Mutating a minibinder against the transcriptional regulator CymR

Target, the HTH-type transcriptional regulator CymR from Planctomycetota: MNLSAKTEYACLAMLELAQHHASGEPVQLRLIAERHGIPAQFLVQILQQLKRAGLVNSTRGASGGYQLAQSPQEVTLADLLEVVEGSSDCTSSAANASPLAPVLLEVCAELTAIQRQRLEAITLADLLDRAAVEADPMWYI

Starting design, a minibinder of 86 residues: SDEEEERIRARLRRQFRRLERRMQRAFERREEVRRRRPQVSARERREAEEDYDRFFEEMLALHRRMRRYFDQSEIIDLTEEELAED

Structure prediction before any mutation:
């Protein structure tokens, strides 16, 4: 998986929201943009996309902001990437012309299925646990 | 000069607003195409996705130009003002 800027920023935004999920407090756009170095207009578009997909809720007002719509244990990387990158299809421009194209499509489908299975097994909570371990050793030296 | 800088800042604000409106329209089209997937050609679906992705790239380029004349806090303020107007 290659991380596009859109995918990277979406993951960072969702992880920030996940960190604040237990408190129940909405997270302001400003905090997400400043903490993670995300251009604000880029972040707005990403959050709109996530909200329409039902992964994020927003609240208006001075104490408003964004929250995960589900628990960090229930949101997978597969869910996030489907929203941001869309579903990928294994297709071939040569499918009707080459008798060998079906073999390539079969391999592509197998690899896609493996990738989906692995992404479905990784939650935002898993990523937060992993990030906490890596940050603590470096920070206290 | 101060007057020249203010003209550049005003131009960048207008570009920011126009790009945001274009992005919103592209987003709505992409979501419509996704809802109608079986009835829409593969080419039309790819075009809608590519148009939306292109606007993300344009936004990043505009952000870099704006950072020459606006600090990060000012850009965030402008973005939040656009949200409040909607």
């Amino acid at each position: 998986m290659n991380l596009s800027a859109k995918t990277e920023y979406a993951c960072l935004a969702m992880l920030e929201l996940a960190q604040h999920h237990a408190s129940g407090e909405p997270v302001q756009l400003r905090l997400i943009a400043e903490r993670h170095g995300i251009p604000a207009q880029f972040l707005v578009q990403i959050l709109q996309q996530l909200k329409r997909a039902g992964l994020v809720n927003s609240t208006r007002g001075a104490s408003g902001g964004y929250q995960l719509a589900q628990s960090p244990q229930e949101v997978t990387l597969a869910d996030l990437l489907e929203v941001v990158e869309g579903s990928s299809d294994c297709t071939s421009s040569a499918a009707n012309a080459s008798p060998l194209a079906p073999v390539l499509l079969e391999v592509c489908a197998e690899l896609t299925a493996i990738q989906r299975q692995r992404l479905e097994a990784i939650t935002l909570a898993d990523l937060l646990d992993r990030a906490a371990v890596e940050a603590d050793p470096m920070w206290y030296i | 000069s101060d007057e020249e800088e203010e003209r550049i800042r005003a131009r960048l604000r207008r570009q920011f607003r126009r790009l945001e409106r274009r992005m919103q329209r592209a987003f709505e089209r992409r979501e419509e195409v996704r809802r109608r997937r079986p009835q829409v050609s593969a080419r039309e679906r790819r075009e809608a996705e590519e148009d939306y992705d292109r606007f993300f790239e344009e936004m990043l380029a505009l952000h870099r130009r704006m950072r020459r004349y606006f600090d990060q806090s000012e850009i965030i303020d402008l973005t939040e003002e656009e949200l409040a107007e909607d």

The site on CymR is mostly helical. Its middle runs from P39 to R52 and mixes nonpolar side chains (A40, F42, V44) with glutamines (Q41, Q45, Q48, Q49). Around it lie the target's K6, R30, E34 and the stretch from V83 to D89, and the binder reaches the site with three helices. All structures and outcomes here are computed, and none has been checked by experiment. Each round mutates the incumbent, the best design so far, and is compared with it.

Round 1 makes E20F in helix 1 and yields a far better predicted binder. Both side chains lie against target Q41, but the ring probably covers the glutamine better and brings no charge to bury. Nearby, binder M23 gains contact with target Q41 and F42, and binder Q24 hydrogen-bonds to target Q45, though some packing elsewhere is lost. This design becomes the incumbent.

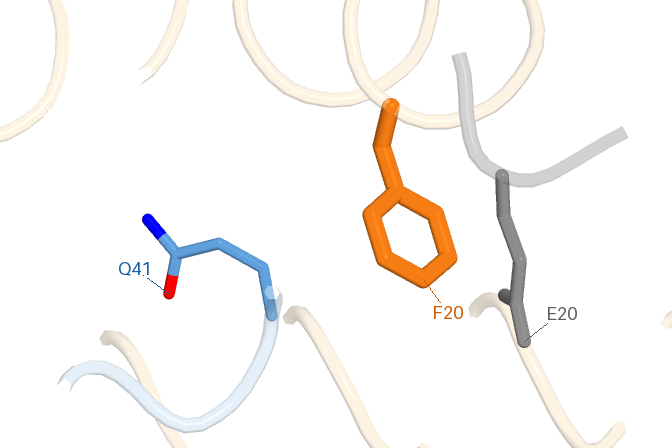
E20F beside target Q41, with the old side chain gray, the new one orange and the target's residues blue. The close-ups each come from a single predicted structure, whose polar contacts are dashed; some don't hold up in repeat predictions, and the text doesn't count them.

Round 2 tries M23H in helix 1, and the result is a poorer predicted binder. Histidine keeps contact with target F42 and Q45 and adds a hydrogen bond to Q45, but leaves Q41. Binder Q24 and Y52 also stop packing against Q45, so the new bond may not repay the lost packing in this setting. Methionine stays.

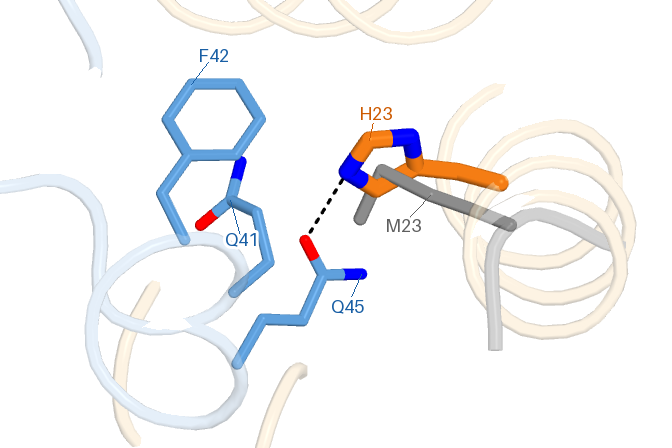
M23H with target Q41, F42 and Q45.

In round 3, E31A in helix 1 gives a comparable predicted binder. The glutamate rests on target Q49 and forms a salt bridge with target R52, while alanine only grazes R52. That bridge seems to add little, as is common for charge pairs open to water. The incumbent stands.

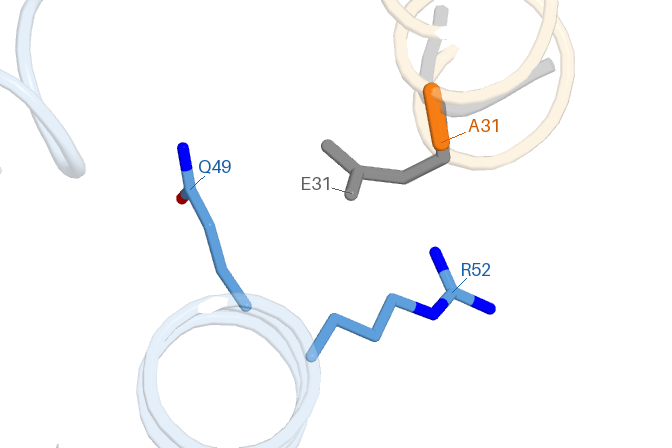
E31A with target Q49 and R52.

L60M in helix 2, round 4, makes neither a better nor a poorer predicted binder. Leucine and methionine are similar in size and both sit against target F42, which apparently accepts either. The mutation is set aside.

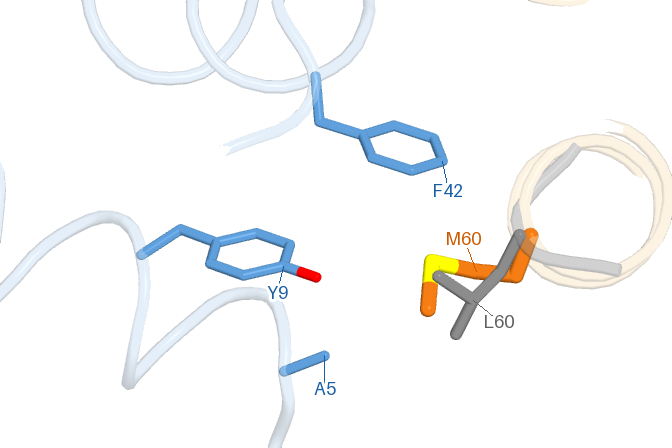
L60M with target A5, Y9 and F42.

Round 5 pairs I76K with T79F in helix 3 and produces a poorer predicted binder. Isoleucine nestles among target R30, A33, E34 and A40, whereas lysine only brushes Q41. Phenylalanine meets target Q41 and F42, where threonine meets A40 and Q41. The binder shifts on the target, and its F16, F20 and M23 all come away from Q41. The new charge, the new bulk or both could be responsible, and neither mutation is kept.

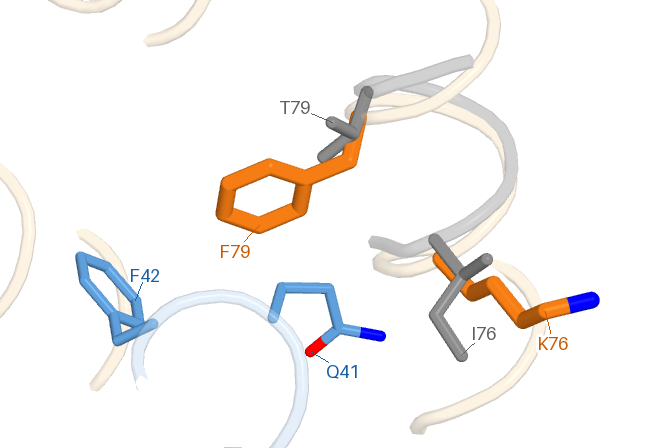
I76K and T79F with target Q41 and F42, the old binder laid onto the new pose.

With Q72Y in helix 3, round 6 gives about as good a predicted binder as the incumbent. A hydrogen bond to the backbone of target A33 gives way to one with the backbone of target G37, which the tyrosine also lies against. It looks like an even trade, and glutamine remains.

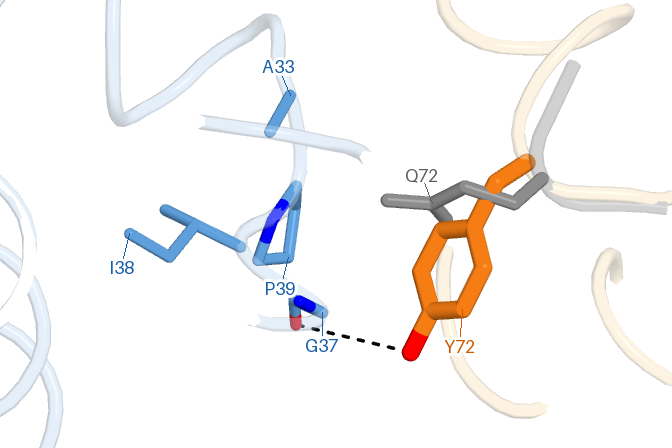
Q72Y with target A33, G37, I38 and P39.

Round 7 combines M59L in helix 2 with I76L in helix 3, and the design is a far poorer predicted binder. Binder L59 still reaches target Q41 and F42, while L76 holds target R30 and A40 but loses A33 and E34. In helix 1, M23 parts from target Q41 and Q24 from target Q45. Both swaps keep a hydrophobic side chain, so shape is the likely problem, though the blame cannot be assigned to one position. Both are dropped.

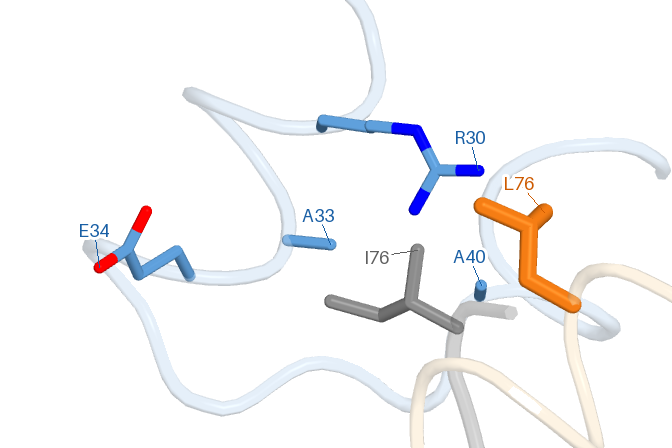
I76L with target R30, A33, E34 and A40.

F16K in helix 1 and S73V in helix 3 come together in round 8, making a far poorer predicted binder. Lysine hardly reaches target Q41, where the phenylalanine packs, and binder F20 and M23 lose Q41 too. Valine lacks the hydroxyl that bonds serine to target R30. Either loss could explain the fall, and the incumbent is unchanged.

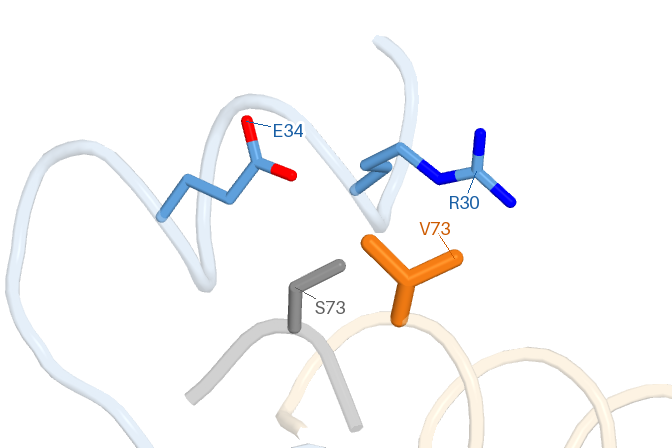
S73V with target R30 and E34.

Round 9 introduces F56A in helix 2, giving a better predicted binder. The phenylalanine touches target K6 and F42, and alanine keeps only F42. Meanwhile binder Y52 gains a hydrogen bond to K6, so removing the ring may let its neighbors settle more comfortably. F56A joins E20F in the incumbent.

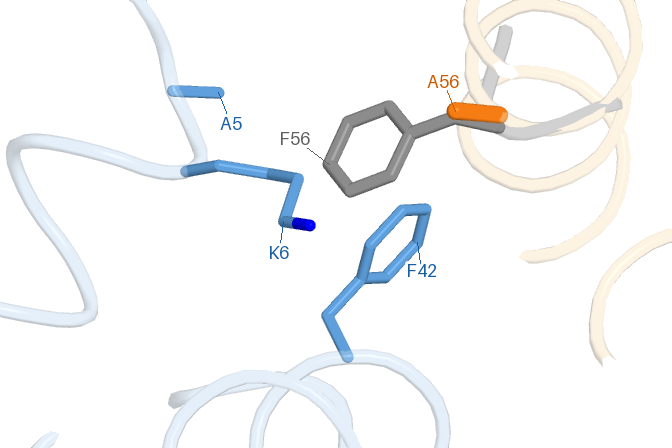
F56A with target A5, K6 and F42.

In round 10, R34T in helix 1 makes a poorer predicted binder. Arginine hydrogen-bonds to the backbone of target E85, while threonine, presumably too short, finds no lasting partner. Binder Y52 also loses its hold on target K6. Arginine is retained.

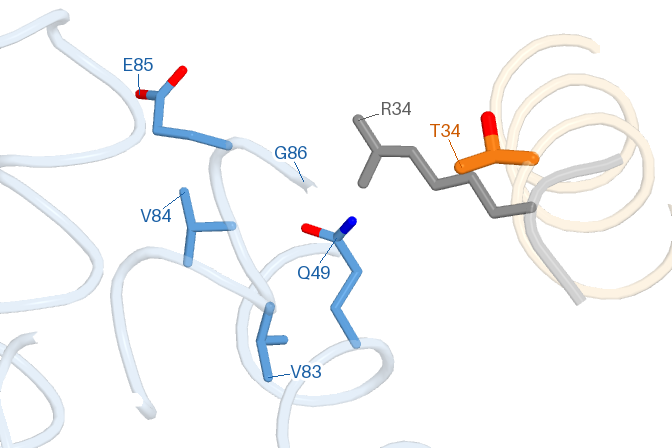
R34T with target Q49, V83, V84, E85 and G86.

Round 11 tests F27M in helix 1 with L60Y in helix 2, and a poorer predicted binder results. The ring of F27 spans target Q45, Q48 and Q49, but methionine misses Q48. Tyrosine contacts target F42 as leucine does. Binder Y52 loses packing, and the salt bridge from binder E28 to target R52 breaks. Thinner cover over the glutamines is a plausible cause, but so is the larger, more polar residue at 60. Neither goes forward.

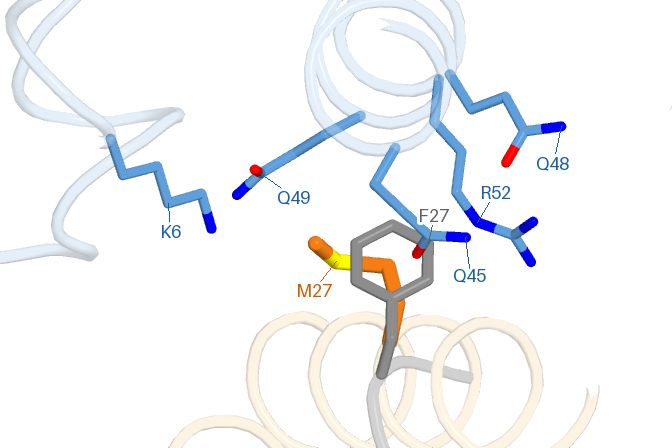
F27M with target K6, Q45, Q48, Q49 and R52.

The round 12 design, carrying Y52W in helix 2, is a far poorer predicted binder. Tryptophan still lies against target K6 and Q45 but makes neither of tyrosine's hydrogen bonds to them, which suggests that the hydroxyl matters. Binder M59 also loses target F42. New polar contacts from binder arginines to target V83, V84 and D89 evidently do not compensate, and tyrosine stays.

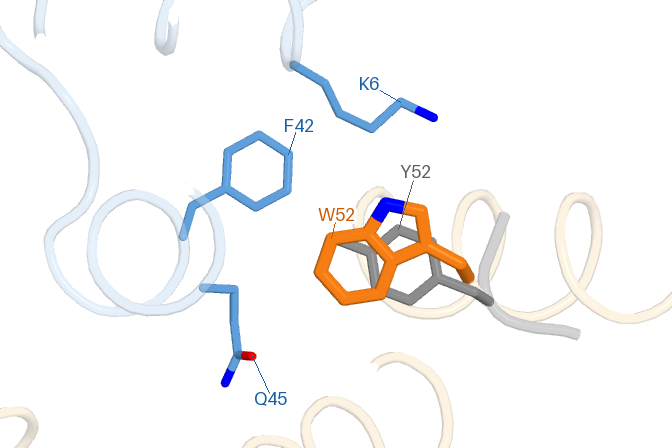
Y52W with target K6, F42 and Q45.

Round 13 makes E31L in helix 1, for a poorer predicted binder. In this incumbent the glutamate touches and hydrogen-bonds to target Q49, whereas leucine leans on target R52, and the bond from binder Y52 to target K6 disappears. Since alanine is tolerated in round 3, the cost may come from leucine's nonpolar bulk or from the changed background, more than from simply losing glutamate. The mutation is discarded.

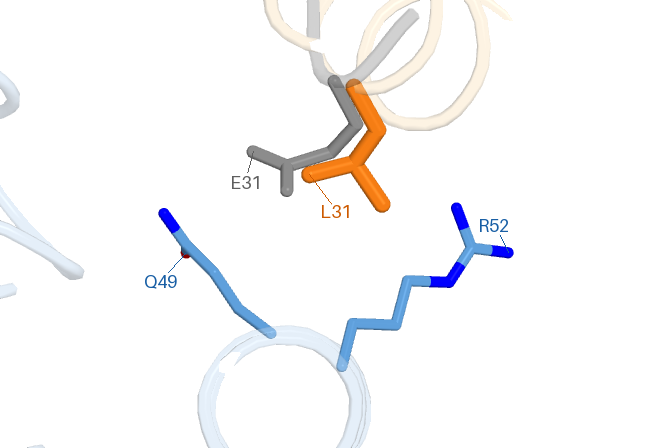
E31L with target Q49 and R52.

E28R in helix 1, round 14, leaves the design a similar predicted binder. The salt bridge to target R52 goes, and the new arginine makes no stable contact with CymR. As in round 3, pairing with R52 appears dispensable. The incumbent holds.

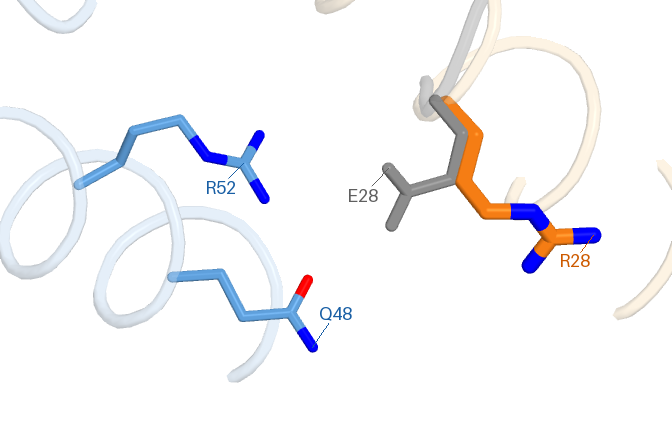
E28R with target Q48 and R52.

Round 15 joins L60M in helix 2 to L83V in helix 3 and gives a better predicted binder. Each position keeps its partner, target F42 for 60 and target V44 for 83, and binder Q24 gains a hydrogen bond to target Q48. The neutral result for L60M in round 4 hints at a role for valine, but that comparison predates F56A, and the contacts do not settle the cause. Both mutations enter the incumbent.

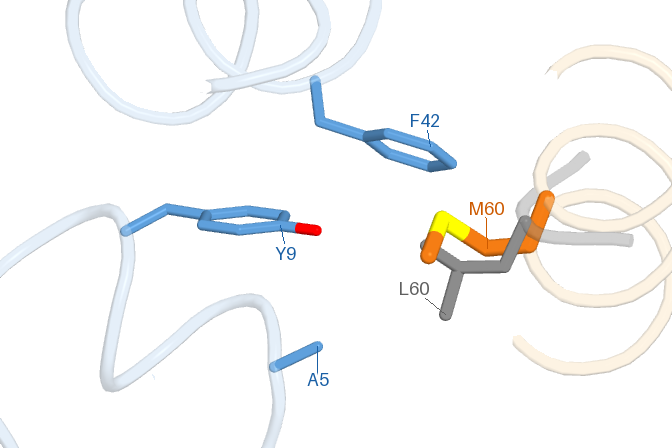
L60M with target A5, Y9 and F42.

In round 16, M23H in helix 1 and T79V in helix 3 yield a predicted binder on a par with the incumbent. Histidine again trades contact with target Q41 for a hydrogen bond to Q45, and valine sits on target A40 and Q41 as threonine does. M23H alone is harmful in round 2, so either valine offsets it or the intervening mutations soften it. The pair is not adopted.

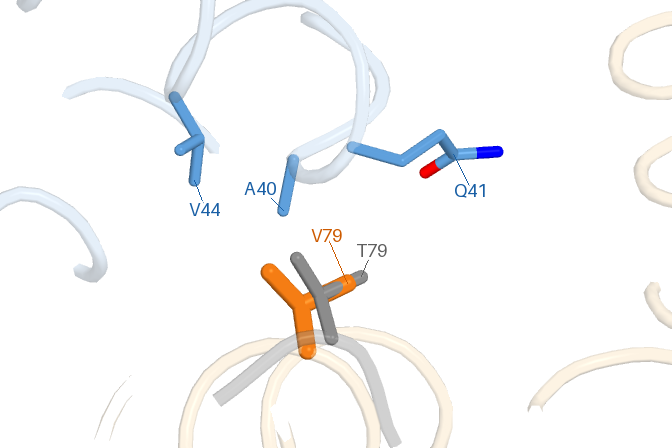
T79V with target A40, Q41 and V44.

Round 17 brings F27L in helix 1 and M59S in helix 2, and the outcome is a poorer predicted binder. Leucine keeps target Q45 and Q49 but loses Q48, and serine keeps target F42 but loses Q41. Salt bridges to target R52 and D89 also go. Both side chains shrink, so reduced packing at either could be the cause. The incumbent stays.

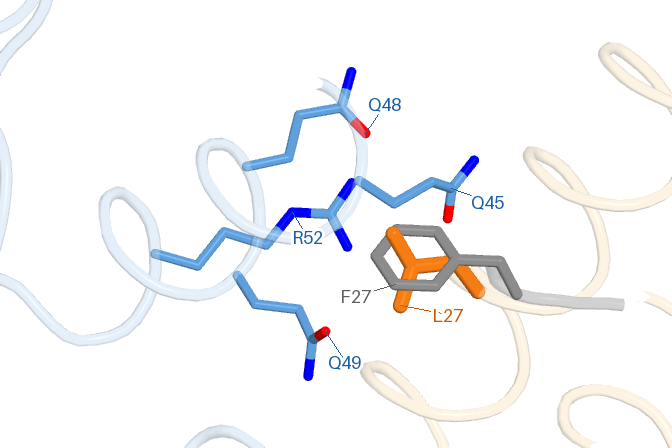
F27L with target Q45, Q48, Q49 and R52.

The best design is that of round 15, a far better predicted binder than the start, carrying E20F, F56A, L60M and L83V: SDEEEERIRARLRRQFRRLFRRMQRAFERREEVRRRRPQVSARERREAEEDYDRFAEEMMALHRRMRRYFDQSEIIDLTEEEVAED

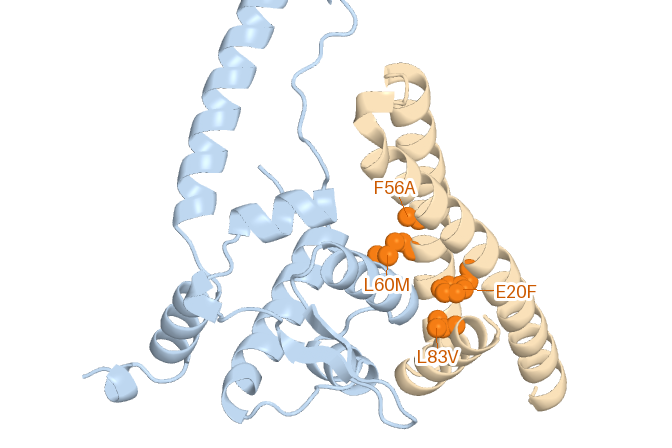
The whole final complex, with the target pale blue, the binder pale orange and the side chains that differ from the start as orange spheres.

The predictions favor a binder that surrounds target Q41 and F42 with well-fitted nonpolar side chains. Binder F16, F20, M23 and M59 supply this around Q41, with the clearest evidence for phenylalanine at 20, and several poorer designs lose contact there. Beside target F42, more bulk is not always welcome: alanine is preferred to phenylalanine at binder position 56, while 60 takes leucine or methionine. Valine at binder position 83 suffices against target V44.

Around that center, the predictions favor tyrosine at binder position 52, hydrogen-bonding to target Q45, and a long arginine at 34 that reaches the target backbone near E85. They also support keeping binder F27 across the glutamines, I76 against target A33 and E34, and S73 bonded to target R30, although this evidence, like that for F16 and M59, comes only from paired mutations. Binder D77 and E80 form salt bridges with target R30 but are untested, and single bridges to target R52 seem optional. On the binder, the changes to avoid are tryptophan at 52, threonine at 34, leucine at 31, and swaps, even conservative ones, that loosen the packing around target Q41 and Q45.